Mutating a minibinder against a Streptomyces PspA/IM30 family protein

The starting design is a 63-residue minibinder with a long loop leading into its second helix. It has no reliably modelled position on its target, a PspA/IM30 family protein from Streptomyces. All structures and changes in binding described here come from computation, not from measurement.

Target sequence: MSDWGVALIAAGSAIAGSVVTGWLTRSAGFRQAAAAQLAGEEQAAAARLAGEQQAQAVLKTVQQTLEAQARTQQLETKREVYVAFLQAAQALVEDRKRAQGALDEALLAEAQRTYQVLRLEGPDNVTAHAQFLMQAIDDSLADRSVGVAEIEHFLYNYVTVAQRHLLEPWGWMGRSRSYWIAGGTTEPPATAP

Starting design: SREELRRRVAELQAELRALRREARRRGVRIAGRGDFPFDDDNLDDNISILSSLINYVRWRLSQ

Each variant is made from, and compared with, the parent sequence, meaning the best design so far. Mutations are always in the binder.

What happens with methionine in place of Ala31, serine in place of Asp44 and alanine in place of Leu53?

Prediction: Binding is essentially unchanged. Position 31 lies in the loop and the others in the second helix, but neither design settles on the target clearly enough to compare contacts. The parent sequence stays.

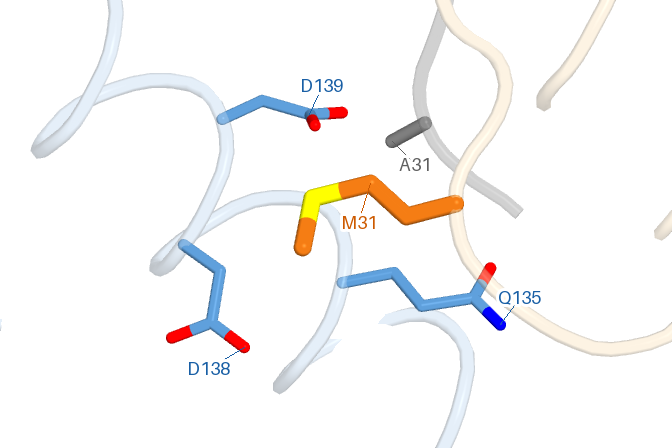
Methionine in place of Ala31 near target Gln135, Asp138 and Asp139, with the old side chain gray, the new one orange and target residues blue. These views use one predicted model apiece and draw its polar contacts as dashes; only those that persist from model to model count as bonds in the text.

What does glutamate in place of Asp45 do?

Prediction: The mutation is tolerated, without a gain, and is not kept. It lengthens a second-helix side chain while preserving its charge, and the binder's placement remains uncertain.

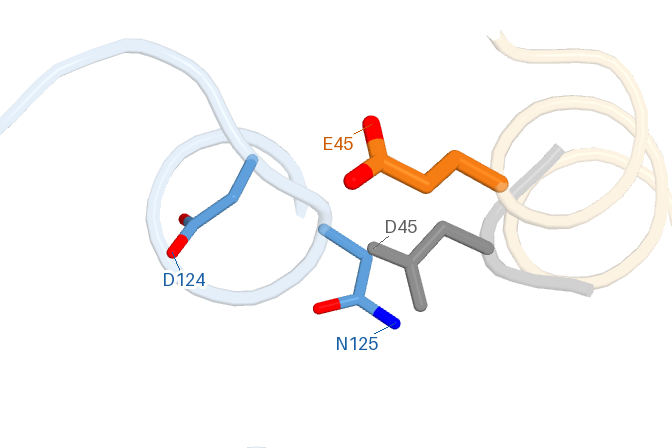
Glutamate in place of Asp45, beside target Asp124 and Asn125.

How does tyrosine in place of Ile49 fare?

Prediction: The calculation disfavors it. A branched aliphatic side chain in the second helix becomes a larger aromatic one, but there are no dependable contacts to explain the loss.

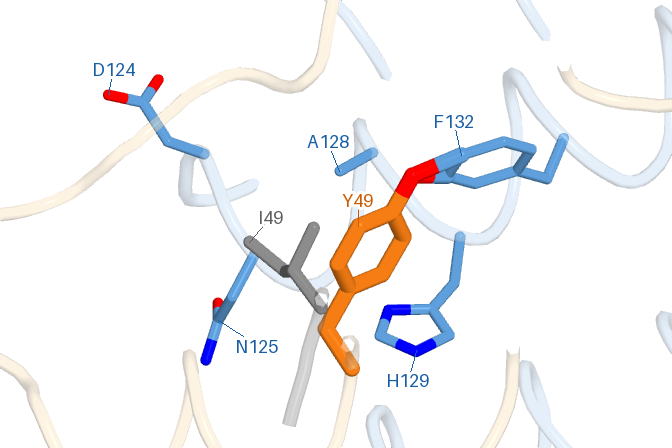
Tyrosine in place of Ile49, with target Asn125, Ala128 and Phe132.

What follows from asparagine in place of Phe36, valine in place of Arg60 and threonine in place of Ser62?

Prediction: Computed affinity is lower. The loop loses an aromatic ring, while the second helix loses a positive charge and gains beta-branched residues, which generally suit helices poorly. With neither design reliably placed, the cause stays open.

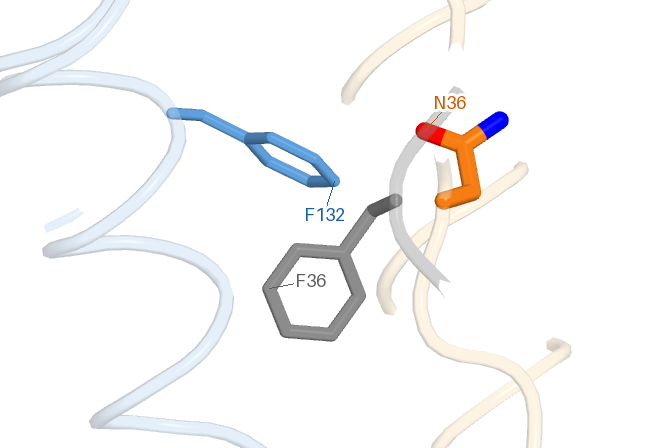
Asparagine in place of Phe36 near target Phe132, with the old binder overlaid on the new pose.

What about leucine in place of Ala31, arginine in place of Ser52 and valine in place of Trp59?

Prediction: The combination is expected to be damaging. It adds bulk to the loop, and puts a charge into the second helix while removing a large ring. The binder still lacks a clear position, and no single mutation can be blamed.

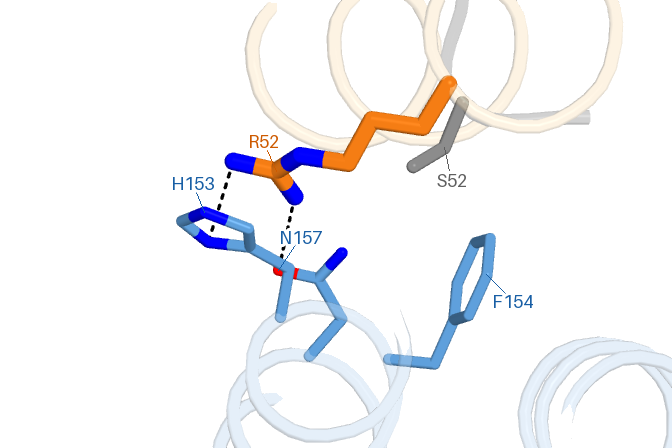
Arginine in place of Ser52 near target His153, Phe154 and Asn157, with the old binder overlaid on the new pose.

What is the effect of aspartate in place of Ser48?

Prediction: Modelled binding is improved, and this variant becomes the parent sequence. The binder now takes a defined position, with Asp48 of its second helix forming a salt bridge to target Arg164. Serine cannot supply that charge pairing, which plausibly anchors the helix.

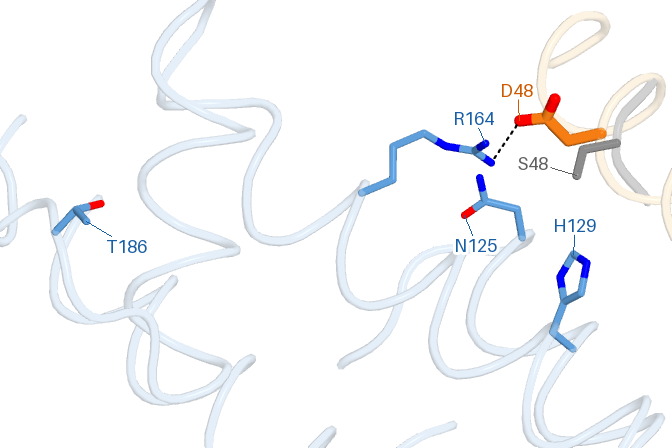
Aspartate in place of Ser48, with target Asn125, His129 and Arg164.

How does the design respond to threonine in place of Ser52?

Prediction: Computed binding is reduced. Either residue at this helix position hydrogen bonds to target His129, and threonine also touches target Phe154 and Asn157. However, binder Ile49 loses contact with target Asn125, and binder Trp59 with target His153. The extra methyl group may shift how the helix sits.

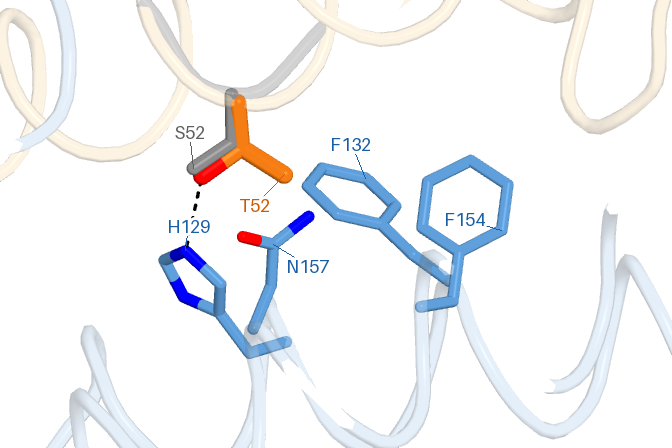
Threonine in place of Ser52 near target His129, Phe154 and Asn157, with the old binder overlaid on the new pose.

What comes of histidine in place of Asp45, lysine in place of Ile49 and threonine in place of Tyr56?

Prediction: Expected affinity is about the same, so the parent sequence stays. Along the helix, His45 still touches target Asn125 but loses the hydrogen bond. Lys49 remains against target Ala128 and Phe132, trading contact with Asn125 for a salt bridge to Asp124. Thr56 gives up tyrosine's packing against target Glu150 and His153, keeps Phe154, and hydrogen bonds to His153 and Asn157. In the loop, Ala31 gains contact and a backbone hydrogen bond with target Glu150, while Phe36 leaves target Ala128. Gains and losses may cancel.

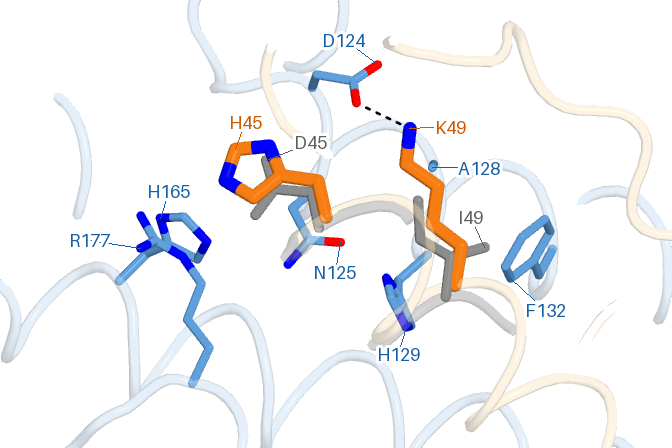
Lysine in place of Ile49 and histidine in place of Asp45 near target Asp124, Asn125, Ala128 and Phe132, with the old binder overlaid on the new pose.

What does methionine in place of Ile49 do?

Prediction: It is disfavored by the calculation. Isoleucine rests against target Asn125, Ala128 and Phe132, whereas the variant can no longer be placed reliably. A flexible chain may fit this patch less well; lysine, also flexible, comes with a salt bridge and other mutations that could compensate.

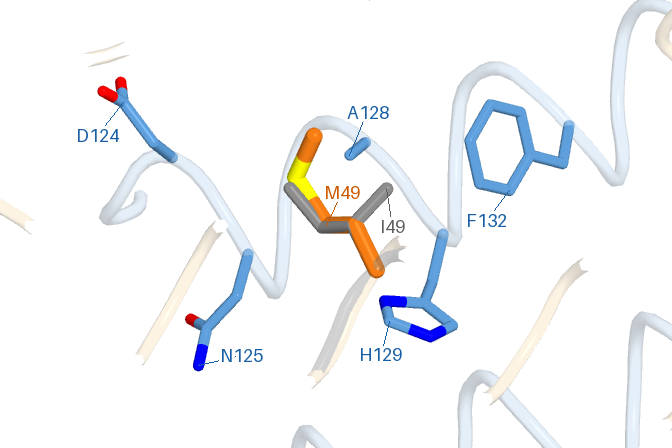
Methionine in place of Ile49 near target Asn125, Ala128 and Phe132, with the variant overlaid on the earlier design's pose.

How does tyrosine in place of Arg29 fare?

Prediction: The mutation is expected to boost binding and is carried forward. In the loop, arginine forms a salt bridge with target Asp143. Tyrosine instead hydrogen bonds to target Asp139 and lies against Asp139, Arg144 and Val146. A ring with a polar tip seems to suit this mixed surface, even though binder Gly32 loses its backbone hydrogen bond to target Asp139.

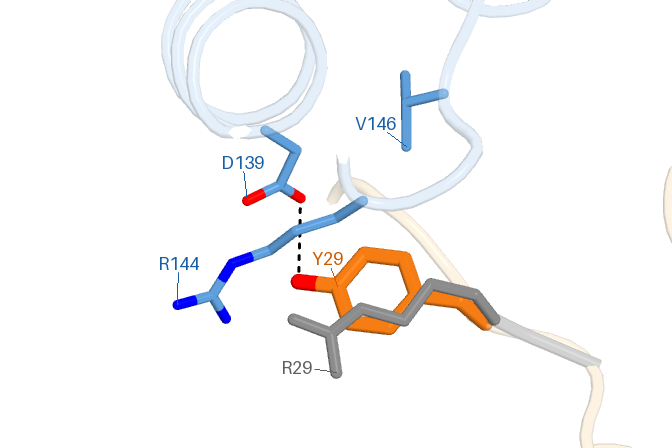
Tyrosine in place of Arg29 near target Asp139, Arg144 and Val146, with the old binder overlaid on the new pose.

What happens with phenylalanine in place of Gly34, glutamate in place of Asp48 and phenylalanine in place of Trp59?

Prediction: Computed affinity is far lower, and the binder loses its defined position. In the parent sequence, the Gly34 backbone hydrogen bonds to target Gln135, Asp48 engages target Asn125 and Arg164, and Trp59 leans on target Ala149 and Glu150. A stiffer loop, a longer acid or a smaller ring could each hurt, but their effects cannot be separated.

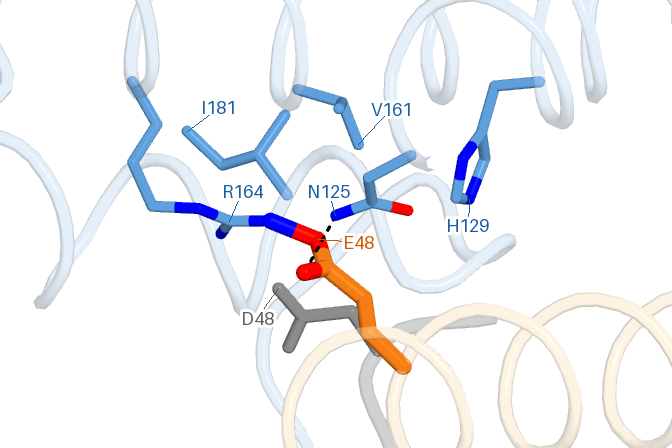
Glutamate in place of Asp48, with target Asn125, His129 and Arg164.

What does leucine in place of Ala31 do on its own?

Prediction: Modelled binding is reduced. Alanine touches target Ala136 and Val146, and leucine additionally reaches Asp139 and Phe154. Yet binder Gly34 loses its backbone hydrogen bond to target Gln135, suggesting that the bulk displaces the neighboring loop.

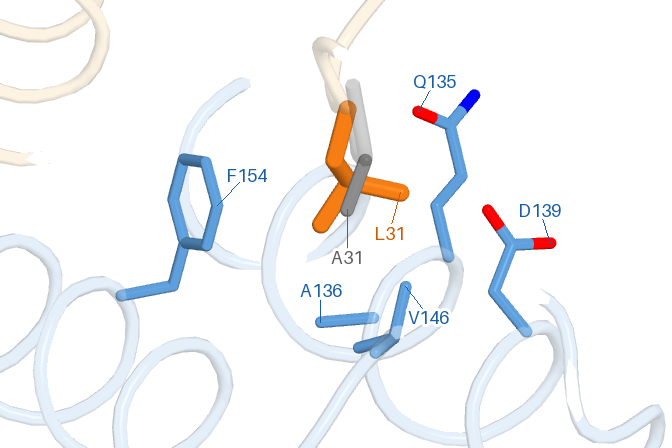
Leucine in place of Ala31, among target Ala136, Asp139, Val146 and Phe154.

With Tyr29 now in the binder, what is the effect of threonine in place of Ser52?

Prediction: It is again expected to diminish binding. Threonine keeps serine's hydrogen bond to target His129 and adds contact with Phe154 and Asn157. Nothing is lost elsewhere this time, so the contacts do not explain the result. A tight fit or threonine's beta branching may be responsible in both cases.

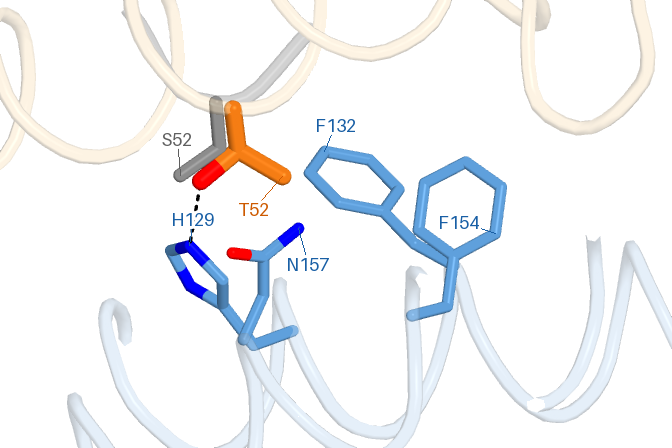
Threonine in place of Ser52, with target His129, Phe132, Phe154 and Asn157.

What follows from serine in place of Arg33, asparagine in place of Asp39 and alanine in place of Asp45?

Prediction: The set is computed to be advantageous, and all three mutations are kept. Loop position 33 only grazes target Gln135 either way. Asn39, also in the loop, hydrogen bonds to target Asp124, whereas aspartate has no lasting partner. Ala45 stays against target Asn125 without the former hydrogen bond, and binder Ala31 loses contact with target Ala136. Removing negative charge near target Asp124 may help, though no mutation is tested alone.

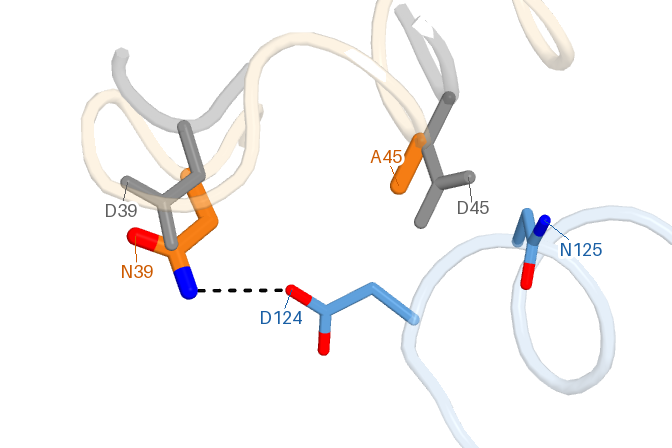
Alanine in place of Asp45 and asparagine in place of Asp39, beside target Asp124 and Asn125.

What about asparagine in place of Gly32?

Prediction: Modelled affinity is higher, making this the new parent sequence. Glycine's backbone hydrogen bond to target Asp139, present again before this mutation, gives way to a hydrogen bond from asparagine to the backbone of target Phe132. Asparagine also nestles against target Phe132 and Gln135, probably securing the loop on that target helix.

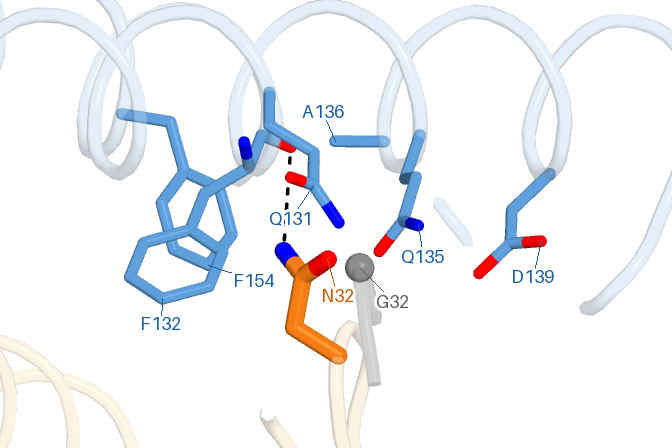
Asparagine in place of Gly32, with target Phe132, Gln135 and Asp139.

How does arginine in place of Tyr29 fare in this setting?

Prediction: The calculation disfavors the reversal, so tyrosine stays. Arginine regains the salt bridge to target Asp143 and still touches Ser145, but gives up tyrosine's hydrogen bond to Asp139 and its contacts with Arg144 and Val146. A new backbone hydrogen bond from binder Asn32 to target Asp139 apparently does not compensate.

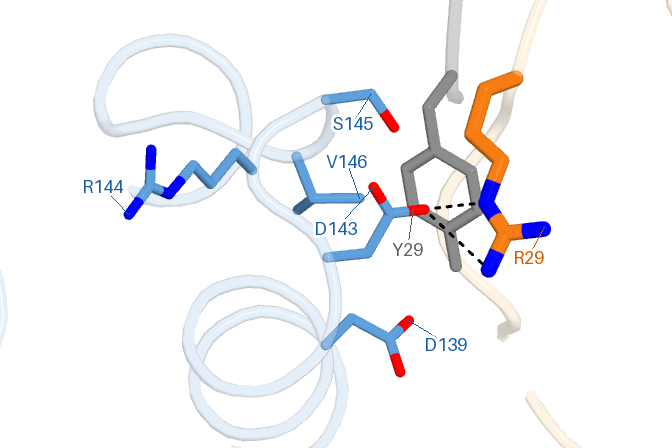
Arginine in place of Tyr29, with target Asp139, Asp143, Arg144, Ser145 and Val146.

The best design overall carries Tyr29, Asn32, Ser33, Asn39, Ala45 and Asp48. Its predicted binding is far better than that of the starting design, and its interface is modelled with confidence.

Final design: SREELRRRVAELQAELRALRREARRRGVYIANSGDFPFNDDNLDANIDILSSLINYVRWRLSQ

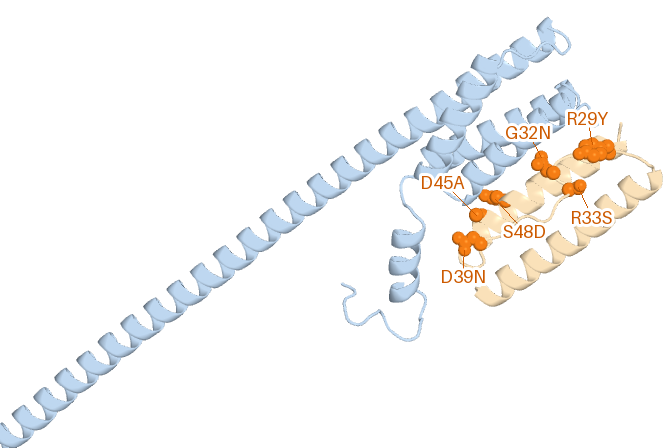
The final complex, with the target pale blue, the binder pale orange and side chains that differ from the start as orange spheres.

The predictions favor a binder that meets this target with both its second helix and its loop. On the helix, they favor aspartate at 48 for target Arg164 and Asn125, isoleucine at 49 against target Ala128 and Phe132, and a small serine at 52 for target His129. Binder Phe36 and Leu53 also cover target Phe132, binder Tyr56 and Trp59 lay their rings around target Glu150 and His153, and binder Arg60 pairs with that glutamate, although none of these five is tested alone.

In the loop, the calculations prefer an aromatic ring with a hydroxyl at 29 for target Asp139 and the nearby target loop, a small side chain at 31, and an amide at 32 for the backbone of target Phe132. Neutral amides at 39 and 42 hydrogen bond to target Asp124, though their individual worth is untested. The predictions argue against leucine at 31, threonine at 52, methionine or tyrosine at 49, and the combined change at 34, 48 and 59. Extra contact alone is a poor guide: positions 31 and 52 both fare better with the smaller residue.